# Fitting a nanobody to a hydrophobic patch with a charged rim

A binder at this site must cover exposed aromatic and aliphatic side chains while accommodating the acids, amides and lysines beside them. The target is a toxin from Methylococcales, possibly one domain of it, and the binder is a nanobody. All structures and binding outcomes here come from computation, not experiment.

Target sequence: MPQYKFTGQAEGDLDAIVEYTLENWGQSQAAKYIDGLEALLENLTHAPSLGLNQDTVFKDLLSFPYAIHVVYYVETADGITVIRILHKRTDTKRHISVTQKMQ

Starting nanobody: QVQLQESGGGLVQAGGSLRLSCAGSGRTSSILLVAWFRQAPGKEREFVSSIYLPDDITVYRDSVKGRFTIARDNAANAVYLQMNSLKPEDTAVYYCAALDGSTARFYWGQGTQVTVSS

A model of the two together, with the target as the first chain:
């Protein structure tokens, strides 16, 4: 049964995105954004190869852009693990460290 | 349900331009994101560009930035991909996909061939 899971940092990323979108876009647009993000994660779980190869950050890392964010994830035996959800202008190497590769 | 139709593919010389269109029909009011993917023979399908429709936020893979432009055409109920300065490496079948926020599904078009000769 394919499913997506979050790292602790990715959970924090999602919480920050919810807070940011509510504060800056209002409840209706935030709900659309979050629902779309969750729908994207469902689709990536079933088709992980849709993502862009990010091996230069670390081996087997994939990414998929969603509006102002980028979802970073790895394929697992039973779906995907979301490593981070970062703003598209975030320096990826600085925010995805060797520690996350060892999880 | 949403139905997507790509058009505008063809054969073009390197340095040339093509404009792909992704026209939607059916219940399109809940579509949040339209993306273009491409697949070259023997390779996996890869992301090219996307547009988040509520705010017109666009994203491009690095290799097409500055050459490709994605935008919507509300009059045609469509999204287009303007491809300039085409290179042989851009040769692929191009697919559009739409993420429907209400059904939580990607809907896919059938693809349109783009061939760039040197």
């Amino acid at each position: 049964m394919p499913q997506y899971k979050f790292t602790g940092q990715a959970e924090g990323d999602l919480d920050a995105i919810v807070e940011y979108t509510l504060e800056n876009w209002g409840q209706s647009q935030a709900a659309k954004y979050i629902d779309g993000l969750e729908a994207l994660l469902e689709n990536l779980t079933h088709a992980p190869s849709l993502g862009l190869n990010q091996d230069t950050v670390f081996k087997d890392l994939l990414s998929f852009p969603y509006a102002i964010h980028v979802v970073y994830y790895v394929e697992t035996a039973d779906g995907i693990t979301v490593i981070r959800i970062l703003h598209k202008r975030t320096d990826t190497k600085r925010h995805i460290s060797v520690t996350q590769k060892m999880q | 349900q949403v139905q997507l139709q790509e058009s505008g593919g063809g054969l073009v010389q390197a340095g040339g331009s093509l404009r792909l269109s992704c026209a939607g029909s059916g219940r399109t009011s809940s579509i949040l994101l339209v993306a273009w993917f491409r697949q070259a023979p023997g390779k996996e399908r890869e992301f090219v560009s996307s547009i988040y429709l509520p705010d017109d936020i666009t994203v491009y893979r690095d290799s097409v930035k500055g050459r490709f432009t994605i935008a919507r055409d509300n009059a045609a109920n469509a999204v287009y991909l303007q491809m300039n300065s085409l290179k042989p490496e851009d040769t692929a079948v191009y697919y559009c996909a739409a993420l429907d926020g209400s059904t939580a599904r990607f809907y896919w078009g059938q693809g349109t061939q783009v061939t760039v000769s040197s």

Numbering is sequential along each chain, not by an antibody scheme. Edited residues always belong to the binder, and each step modifies the current lead, initially the starting nanobody.

## 1. Positions 54, 57 and 99

The first step puts leucine in place of Pro54, glutamate in place of Ile57 and tyrosine in place of Leu99. On the target, the proline grazes Gln29, the isoleucine meets Ala67 and Ile68, and the leucine covers Gly36, Ala39 and Leu40.

The variant is predicted to bind far worse. It docks differently, with Tyr99 against target Phe64 and hydrogen-bonded to the Pro65 backbone. The ring may be too bulky for leucine's seat, or the acid unsuited to a nonpolar one.

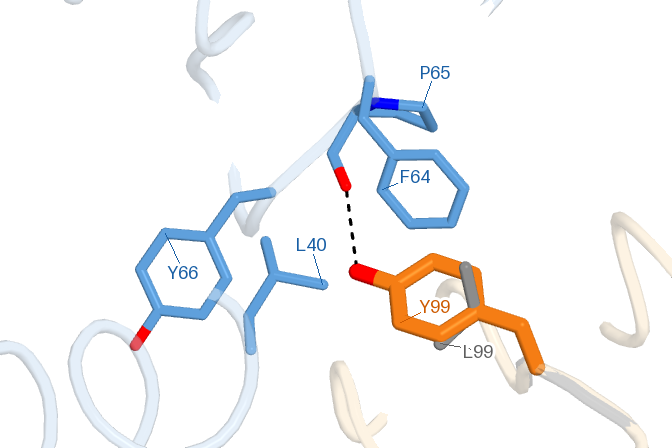
Tyrosine (orange) in place of Leu99 (gray, old binder superposed on the new pose), with target Leu40, Phe64, Pro65 and Tyr66 (blue). Each close-up shows one of several predicted models, with close polar atoms joined by dashes; the text counts only contacts that most of the models share.

## 2. Positions 33, 52 and 104

Methionine goes in place of Leu33, phenylalanine in place of Tyr52 and arginine in place of Ala104. The leucine skims target Tyr66; the tyrosine contacts target Tyr33, Tyr66 and Ala67; the alanine meets Ala39 and Asn43.

This combination is computed to be favorable and becomes the current lead. Met33 reaches target Phe64, Phe52 keeps the ring contacts, and Arg104 adds a salt bridge to Glu42 and a hydrogen bond to the Asp35 backbone. Any of the three could contribute.

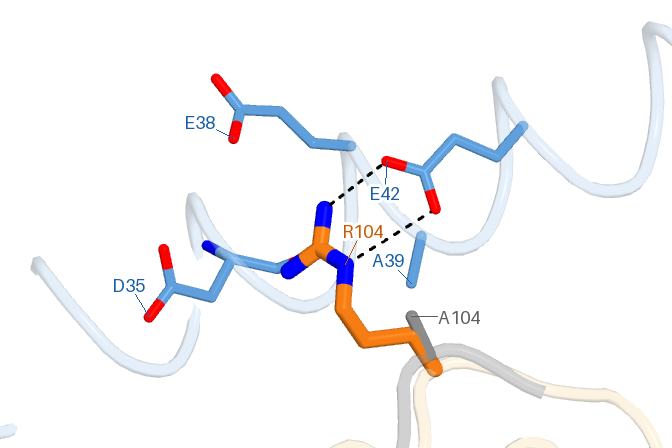
Arginine in place of Ala104, with target Asp35, Glu38, Ala39 and Glu42.

## 3. Positions 55 and 101

Leucine in place of Asp55 and aspartate in place of Gly101 alter residues without stable target contacts.

The modelled interaction gets stronger, and both edits are carried forward. Leu55 lies against target Trp25 and Gln29, a burial that probably outweighs placing Asp101 near the like-charged target Asp35.

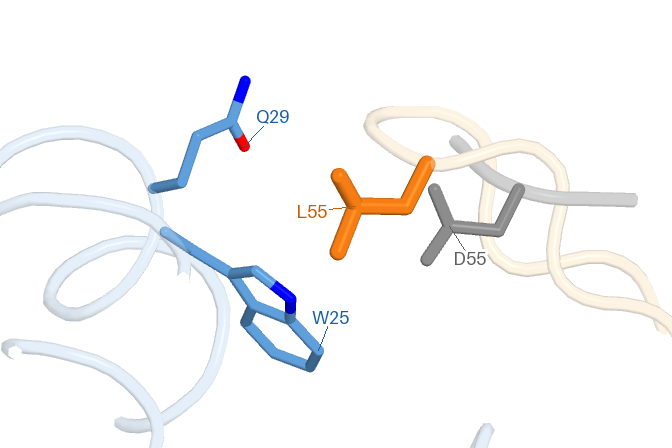
Leucine in place of Asp55, with target Trp25 and Gln29.

## 4. Positions 52, 55, 58 and 104

This step tries serine in place of Phe52, isoleucine in place of Leu55, methionine in place of Thr58 and lysine in place of Arg104. In the current lead, the first two contact target aromatics, the threonine grazes Lys88, and the arginine pairs with Glu38 and Glu42.

Binding is far less likely, by the model. Ser52 retains only target Ala67, Ile55 disengages and Lys104 forms neither salt bridge. Lost aromatic packing is a plausible cause.

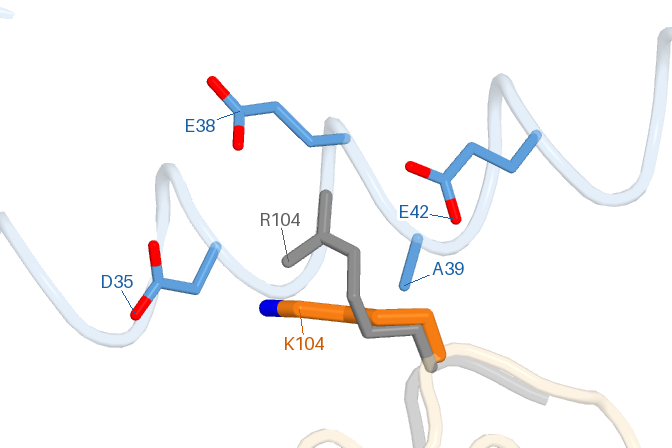
Lysine in place of Arg104, with target Glu38, Ala39 and Glu42.

## 5. Positions 52, 101, 104 and 106

Glutamine goes in place of Phe52, phenylalanine in place of both Asp101 and Arg104, and leucine in place of Phe106. Phe52 meets the target's tyrosines, while the others line its helix from Asp35 to Asn43.

The set is predicted to be strongly deleterious. No reliable pose emerges, so contacts cannot explain the loss.

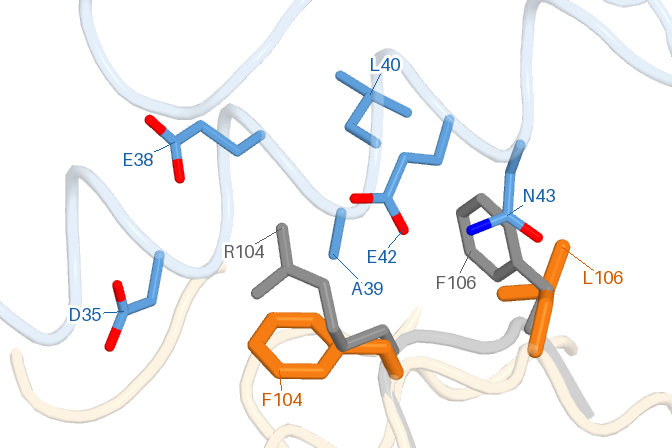
Phenylalanine in place of Arg104 and leucine in place of Phe106, overlaid on the earlier pose, with target Glu38, Leu40, Glu42 and Asn43.

## 6. Positions 101 and 104

Glycine in place of Asp101 removes the charge near target Asp35, and alanine in place of Arg104 removes the partner of Glu38 and Glu42.

The pair is predicted to be neutral, and the current lead stays. Ala104 still touches target Ala39, and its backbone still bonds to Asn43. Either the salt bridges add little, or relieving the repulsion offsets their loss.

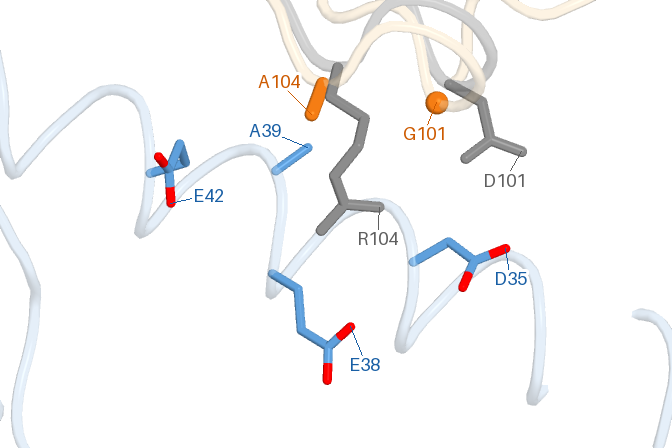
Alanine in place of Arg104 and glycine in place of Asp101, with target Asp35, Glu38 and Glu42.

## 7. Positions 52, 59 and 99

Next come threonine in place of Phe52, isoleucine in place of Val59 and glycine in place of Leu99. The originals cover, respectively, the target's tyrosines, Pro65 and Ala67, and the helix around Gly36.

Predicted binding is much worse, with no dependable placement. Shrinking two central hydrophobic side chains may leave too little to seat the binder.

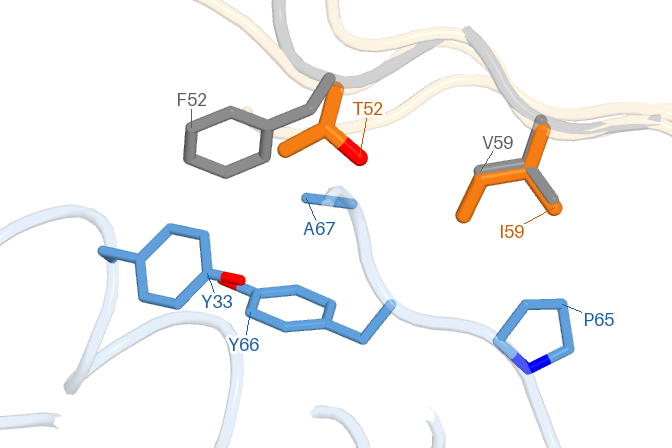
Isoleucine in place of Val59 and threonine in place of Phe52, overlaid on the earlier pose, with target Tyr33, Pro65, Tyr66 and Ala67.

## 8. Positions 52, 99 and 106

The edits are asparagine in place of Phe52, isoleucine in place of Leu99 and tyrosine in place of Phe106. Phe52 adjoins target Tyr33 and Tyr66, and the other two share Leu40.

The result is computed to be highly unfavorable, and the pose is uncertain. Exchanging a ring for a small amide is the sharpest chemical change, though its effect is not isolated.

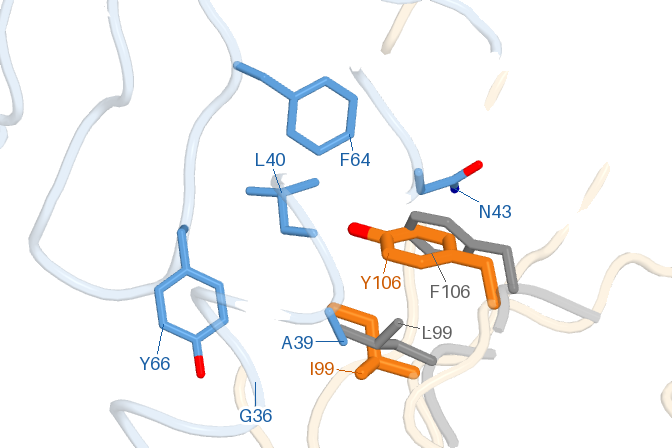
Tyrosine in place of Phe106 and isoleucine in place of Leu99, with target Gly36, Leu40, Asn43 and Phe64.

## 9. Positions 54, 55, 99 and 101

Glutamine goes in place of Pro54, isoleucine in place of Leu99, and phenylalanine in place of both Leu55 and Asp101. These residues sit by target Lys32, Ala39, Trp25 and Asp35, respectively.

The modelled interaction gets weaker. Gln54 hydrogen-bonds to target Gln29 and Phe101 meets Lys32, but Ile99 loses Ala39, Phe52 loses Tyr66 and Arg104 loses Glu42. The peripheral gains apparently fail to repay these losses.

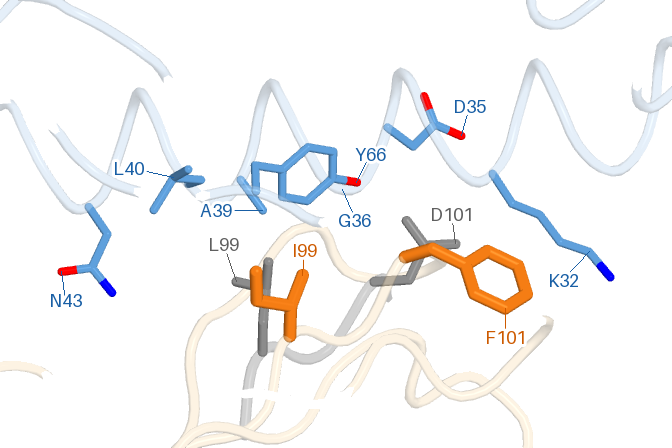
Isoleucine in place of Leu99 and phenylalanine in place of Asp101, with target Lys32, Asp35, Ala39 and Leu40.

## 10. Positions 33, 57, 104 and 105

This step puts leucine in place of Met33, glycine in place of Ile57, glutamate in place of Arg104 and isoleucine in place of Arg105. Their respective target partners are Tyr66; Trp25, Ala67 and Ile68; the two glutamates; and, marginally, Asn43.

The design is far less likely to bind, by the model. Gly57 loses contact, Leu33 only brushes the surface, and Glu104 brings negative charge toward target acids. Lost packing and repulsion probably combine.

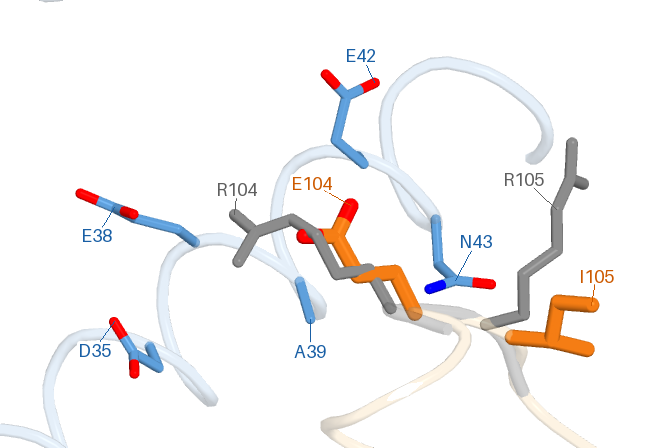
Glutamate in place of Arg104 and isoleucine in place of Arg105, with target Glu38, Glu42 and Asn43.

## 11. Positions 29, 52 and 106

Glycine in place of Ser29 accompanies glutamate in place of Phe52 and proline in place of Phe106. The serine has no lasting partner, while the rings contact the target's tyrosines and its Leu40 and Asn43.

The edits are predicted to be severely deleterious. The binder shifts, bringing Glu52 to target Leu40 and Pro106 to Ala47 and Leu50. The aromatic patch probably accommodates a carboxylate poorly.

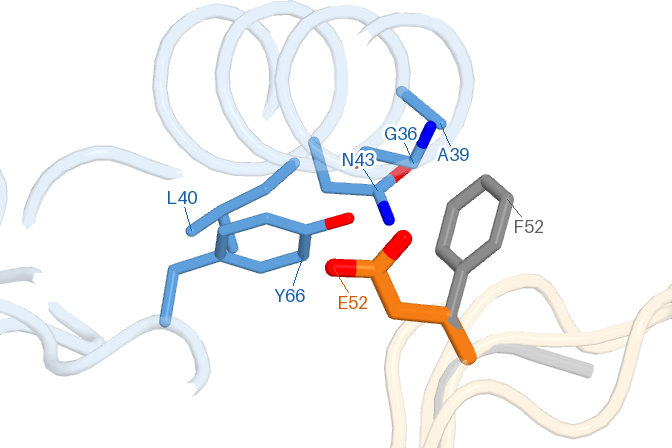
Glutamate in place of Phe52, old binder superposed on the new pose, with target Ala39, Leu40 and Tyr66.

## 12. Positions 33, 52, 55 and 57

Isoleucine goes in place of Met33, glutamate in place of Phe52, phenylalanine in place of Leu55 and serine in place of Ile57. Together the originals cover target Trp25, Gln29, Tyr33 and Tyr66 through Ile68.

The modelled interaction gets much weaker, and no trustworthy pose is found. Charge at binder position 52 is again a suspect.

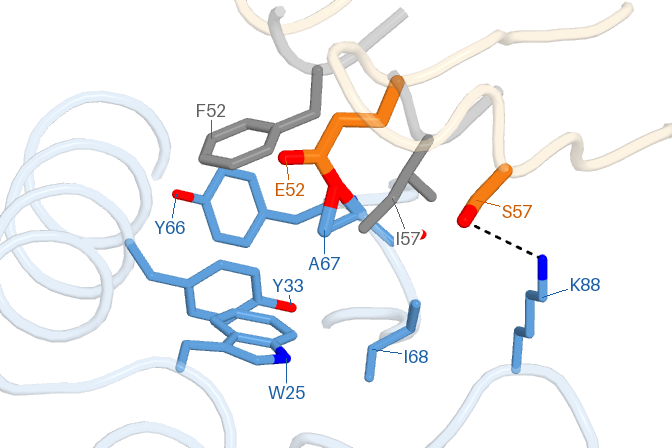
Glutamate in place of Phe52 and serine in place of Ile57, with target Trp25, Tyr33, Tyr66 and Ile68.

## 13. Positions 54, 55, 57 and 106

The variant carries leucine in place of Pro54, phenylalanine in place of Leu55, valine in place of Ile57 and methionine in place of Phe106. The proline touches target Lys32, the next two share Trp25, and the last meets Leu40 and Asn43.

It is predicted to bind about as well and is not adopted. Leu54 adds target Gln29, Phe55 keeps Trp25, and Met106 keeps the backbone bond to Asn43, while some packing is lost. These positions seem tolerant of hydrophobic exchanges.

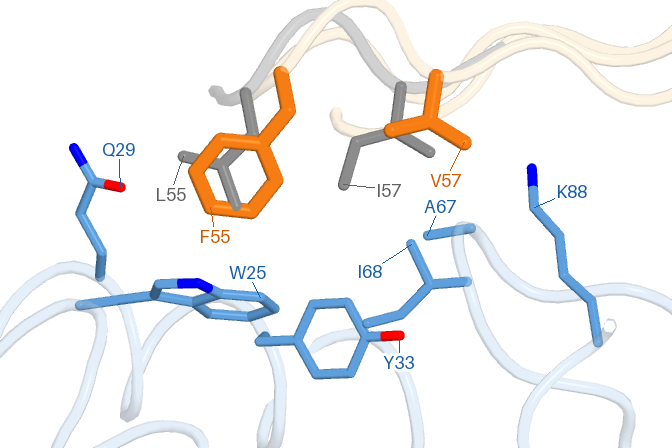
Valine in place of Ile57 and phenylalanine in place of Leu55, with target Trp25, Gln29, Ala67 and Ile68.

## 14. Positions 54, 55 and 104

Histidine in place of Pro54, lysine in place of Leu55 and glycine in place of Arg104 alter the partners of target Lys32, of Trp25 and Gln29, and of Ala39 and the glutamates.

This set is computed to be very unfavorable. His54 and Lys55 retain target Lys32 and Trp25, but Gly104 keeps only its backbone bond. Losing Ala39, which alanine preserves, may matter, as may added positive charge near Lys32.

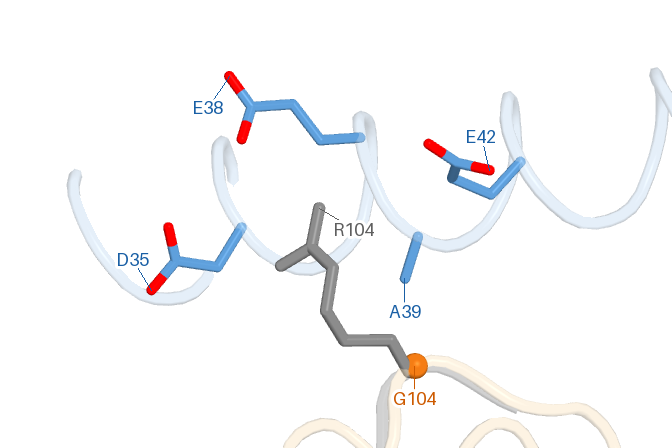
Glycine in place of Arg104, with target Glu38, Ala39 and Glu42.

## 15. Positions 29, 55, 57 and 106

Glycine goes in place of Ser29, asparagine in place of Leu55, serine in place of Ile57 and leucine in place of Phe106. Ser29 lacks a stable contact, the middle two share target Trp25, and Phe106 rests on Leu40 and Asn43.

The variant is predicted to bind better and becomes the current lead. Asn55 hydrogen-bonds to target Gln29 and Leu106 reaches Phe64, although Ser57 only grazes Ile68. In the binder's framework, Phe37 gains target Pro65, while Arg45 gains target Leu52 and a hydrogen bond to the Leu50 backbone. Closer framework seating may explain the gain.

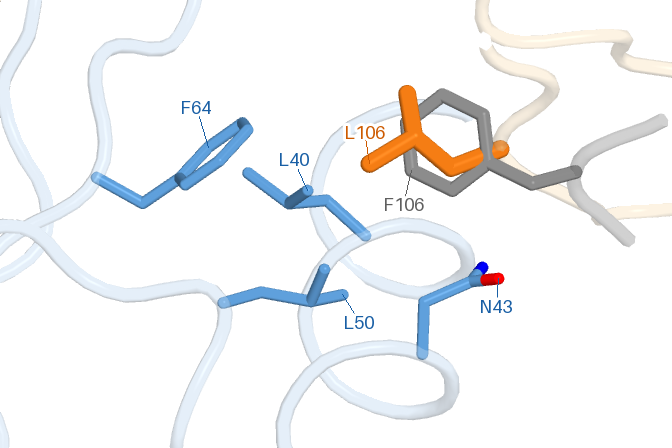
Leucine in place of Phe106, with target Leu40, Asn43, Leu50 and Phe64.

## 16. Positions 52, 99 and 104

This step puts isoleucine in place of both Phe52 and Leu99, and threonine in place of Arg104. On the target, the ring now meets Trp25, Tyr33 and Ala67, the leucine spans the helix and Tyr66, and the arginine pairs with Glu42.

By the model, binding becomes much less likely, and the pose is unresolved. Beta-branched side chains may lack the necessary reach or shape.

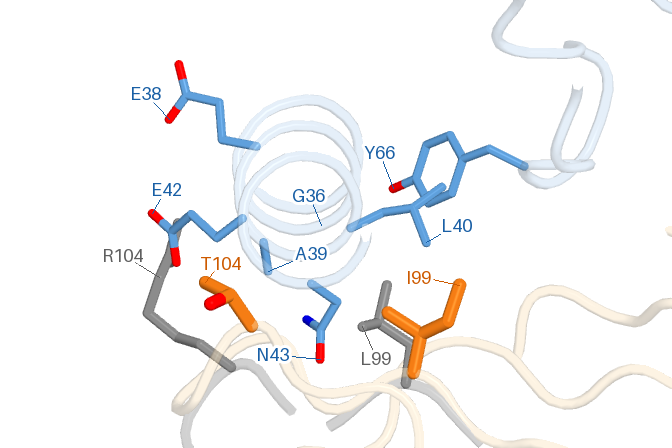
Isoleucine in place of Leu99 and threonine in place of Arg104, overlaid on the earlier pose, with target Ala39, Leu40, Glu42 and Tyr66.

## 17. Positions 99, 104, 105 and 106

Asparagine goes in place of Leu99, lysine in place of both Arg104 and Arg105, and phenylalanine in place of Leu106. These CDR3 residues follow the target helix from Gly36 to Asn43 and reach Phe64 and Tyr66.

The combination is predicted to be highly deleterious. No reliable contacts are available, but burying an amide in Leu99's nonpolar seat could be costly.

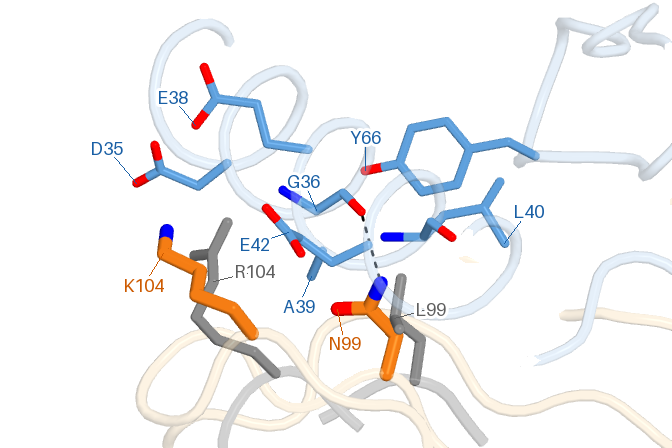
Asparagine in place of Leu99 and lysine in place of Arg104, with target Gly36, Leu40, Glu42 and Tyr66.

## 18. Positions 55 and 106

Valine in place of Asn55 removes a hydrogen bond to target Gln29, and methionine in place of Leu106 changes the partner of Asn43 and Phe64.

The modelled interaction is essentially unchanged, so the current lead stays. Val55 lies against target Trp25 and Gln29, and Met106 retains Phe64. Packing seems able to substitute for the hydrogen bond.

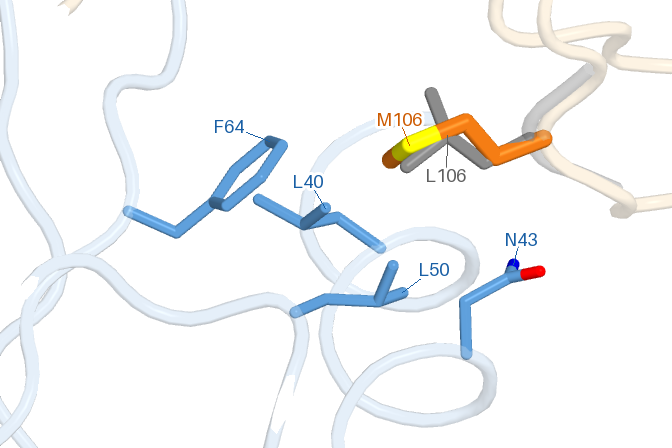
Methionine in place of Leu106, with target Leu40, Asn43, Leu50 and Phe64.

## What the predictions favor

The best design comes from step 15 and is predicted to bind far better than the start. Its edited residues are Gly29, Met33, Phe52, Asn55, Ser57, Asp101, Arg104 and Leu106.

Final sequence: QVQLQESGGGLVQAGGSLRLSCAGSGRTGSILMVAWFRQAPGKEREFVSSIFLPNDSTVYRDSVKGRFTIARDNAANAVYLQMNSLKPEDTAVYYCAALDDSTRRLYWGQGTQVTVSS

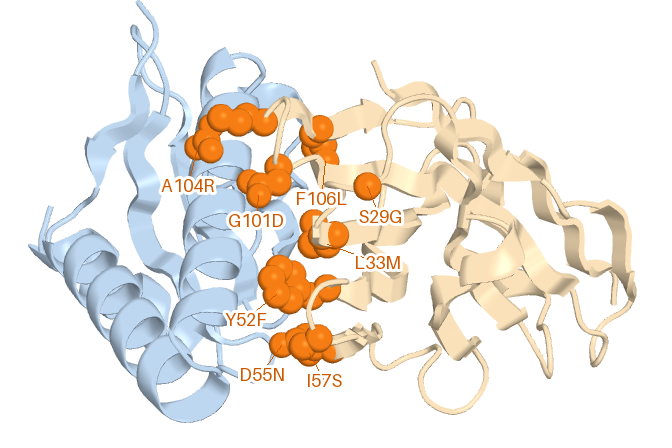
The final complex, with the target pale blue, the binder pale orange and side chains differing from the start as orange spheres.

The predictions most consistently favor an aromatic ring at binder position 52, against target Tyr33 and Ala67, and leucine at 99, where target Gly36 and Ala39 leave room on the helix. Every variant abandoning either is predicted to bind worse, although always with other edits present. The binder's unedited framework residues Phe37, Arg45, Phe47 and Trp108 cover target Leu50, Leu52, Phe64 and Pro65.

Binder positions 104 and 106 hold target Asn43 through backbone hydrogen bonds. Arginine suits 104, though alanine serves alongside Gly101, and leucine or methionine suits 106. Methionine at 33 reaches target Tyr66, position 55 accepts a hydrophobe or a neutral amide, and 57 can be as small as serine. The computed results argue against polar residues at 52 or 99 and, more tentatively, against glutamate or glycine at 57 or 104 and charge at 55.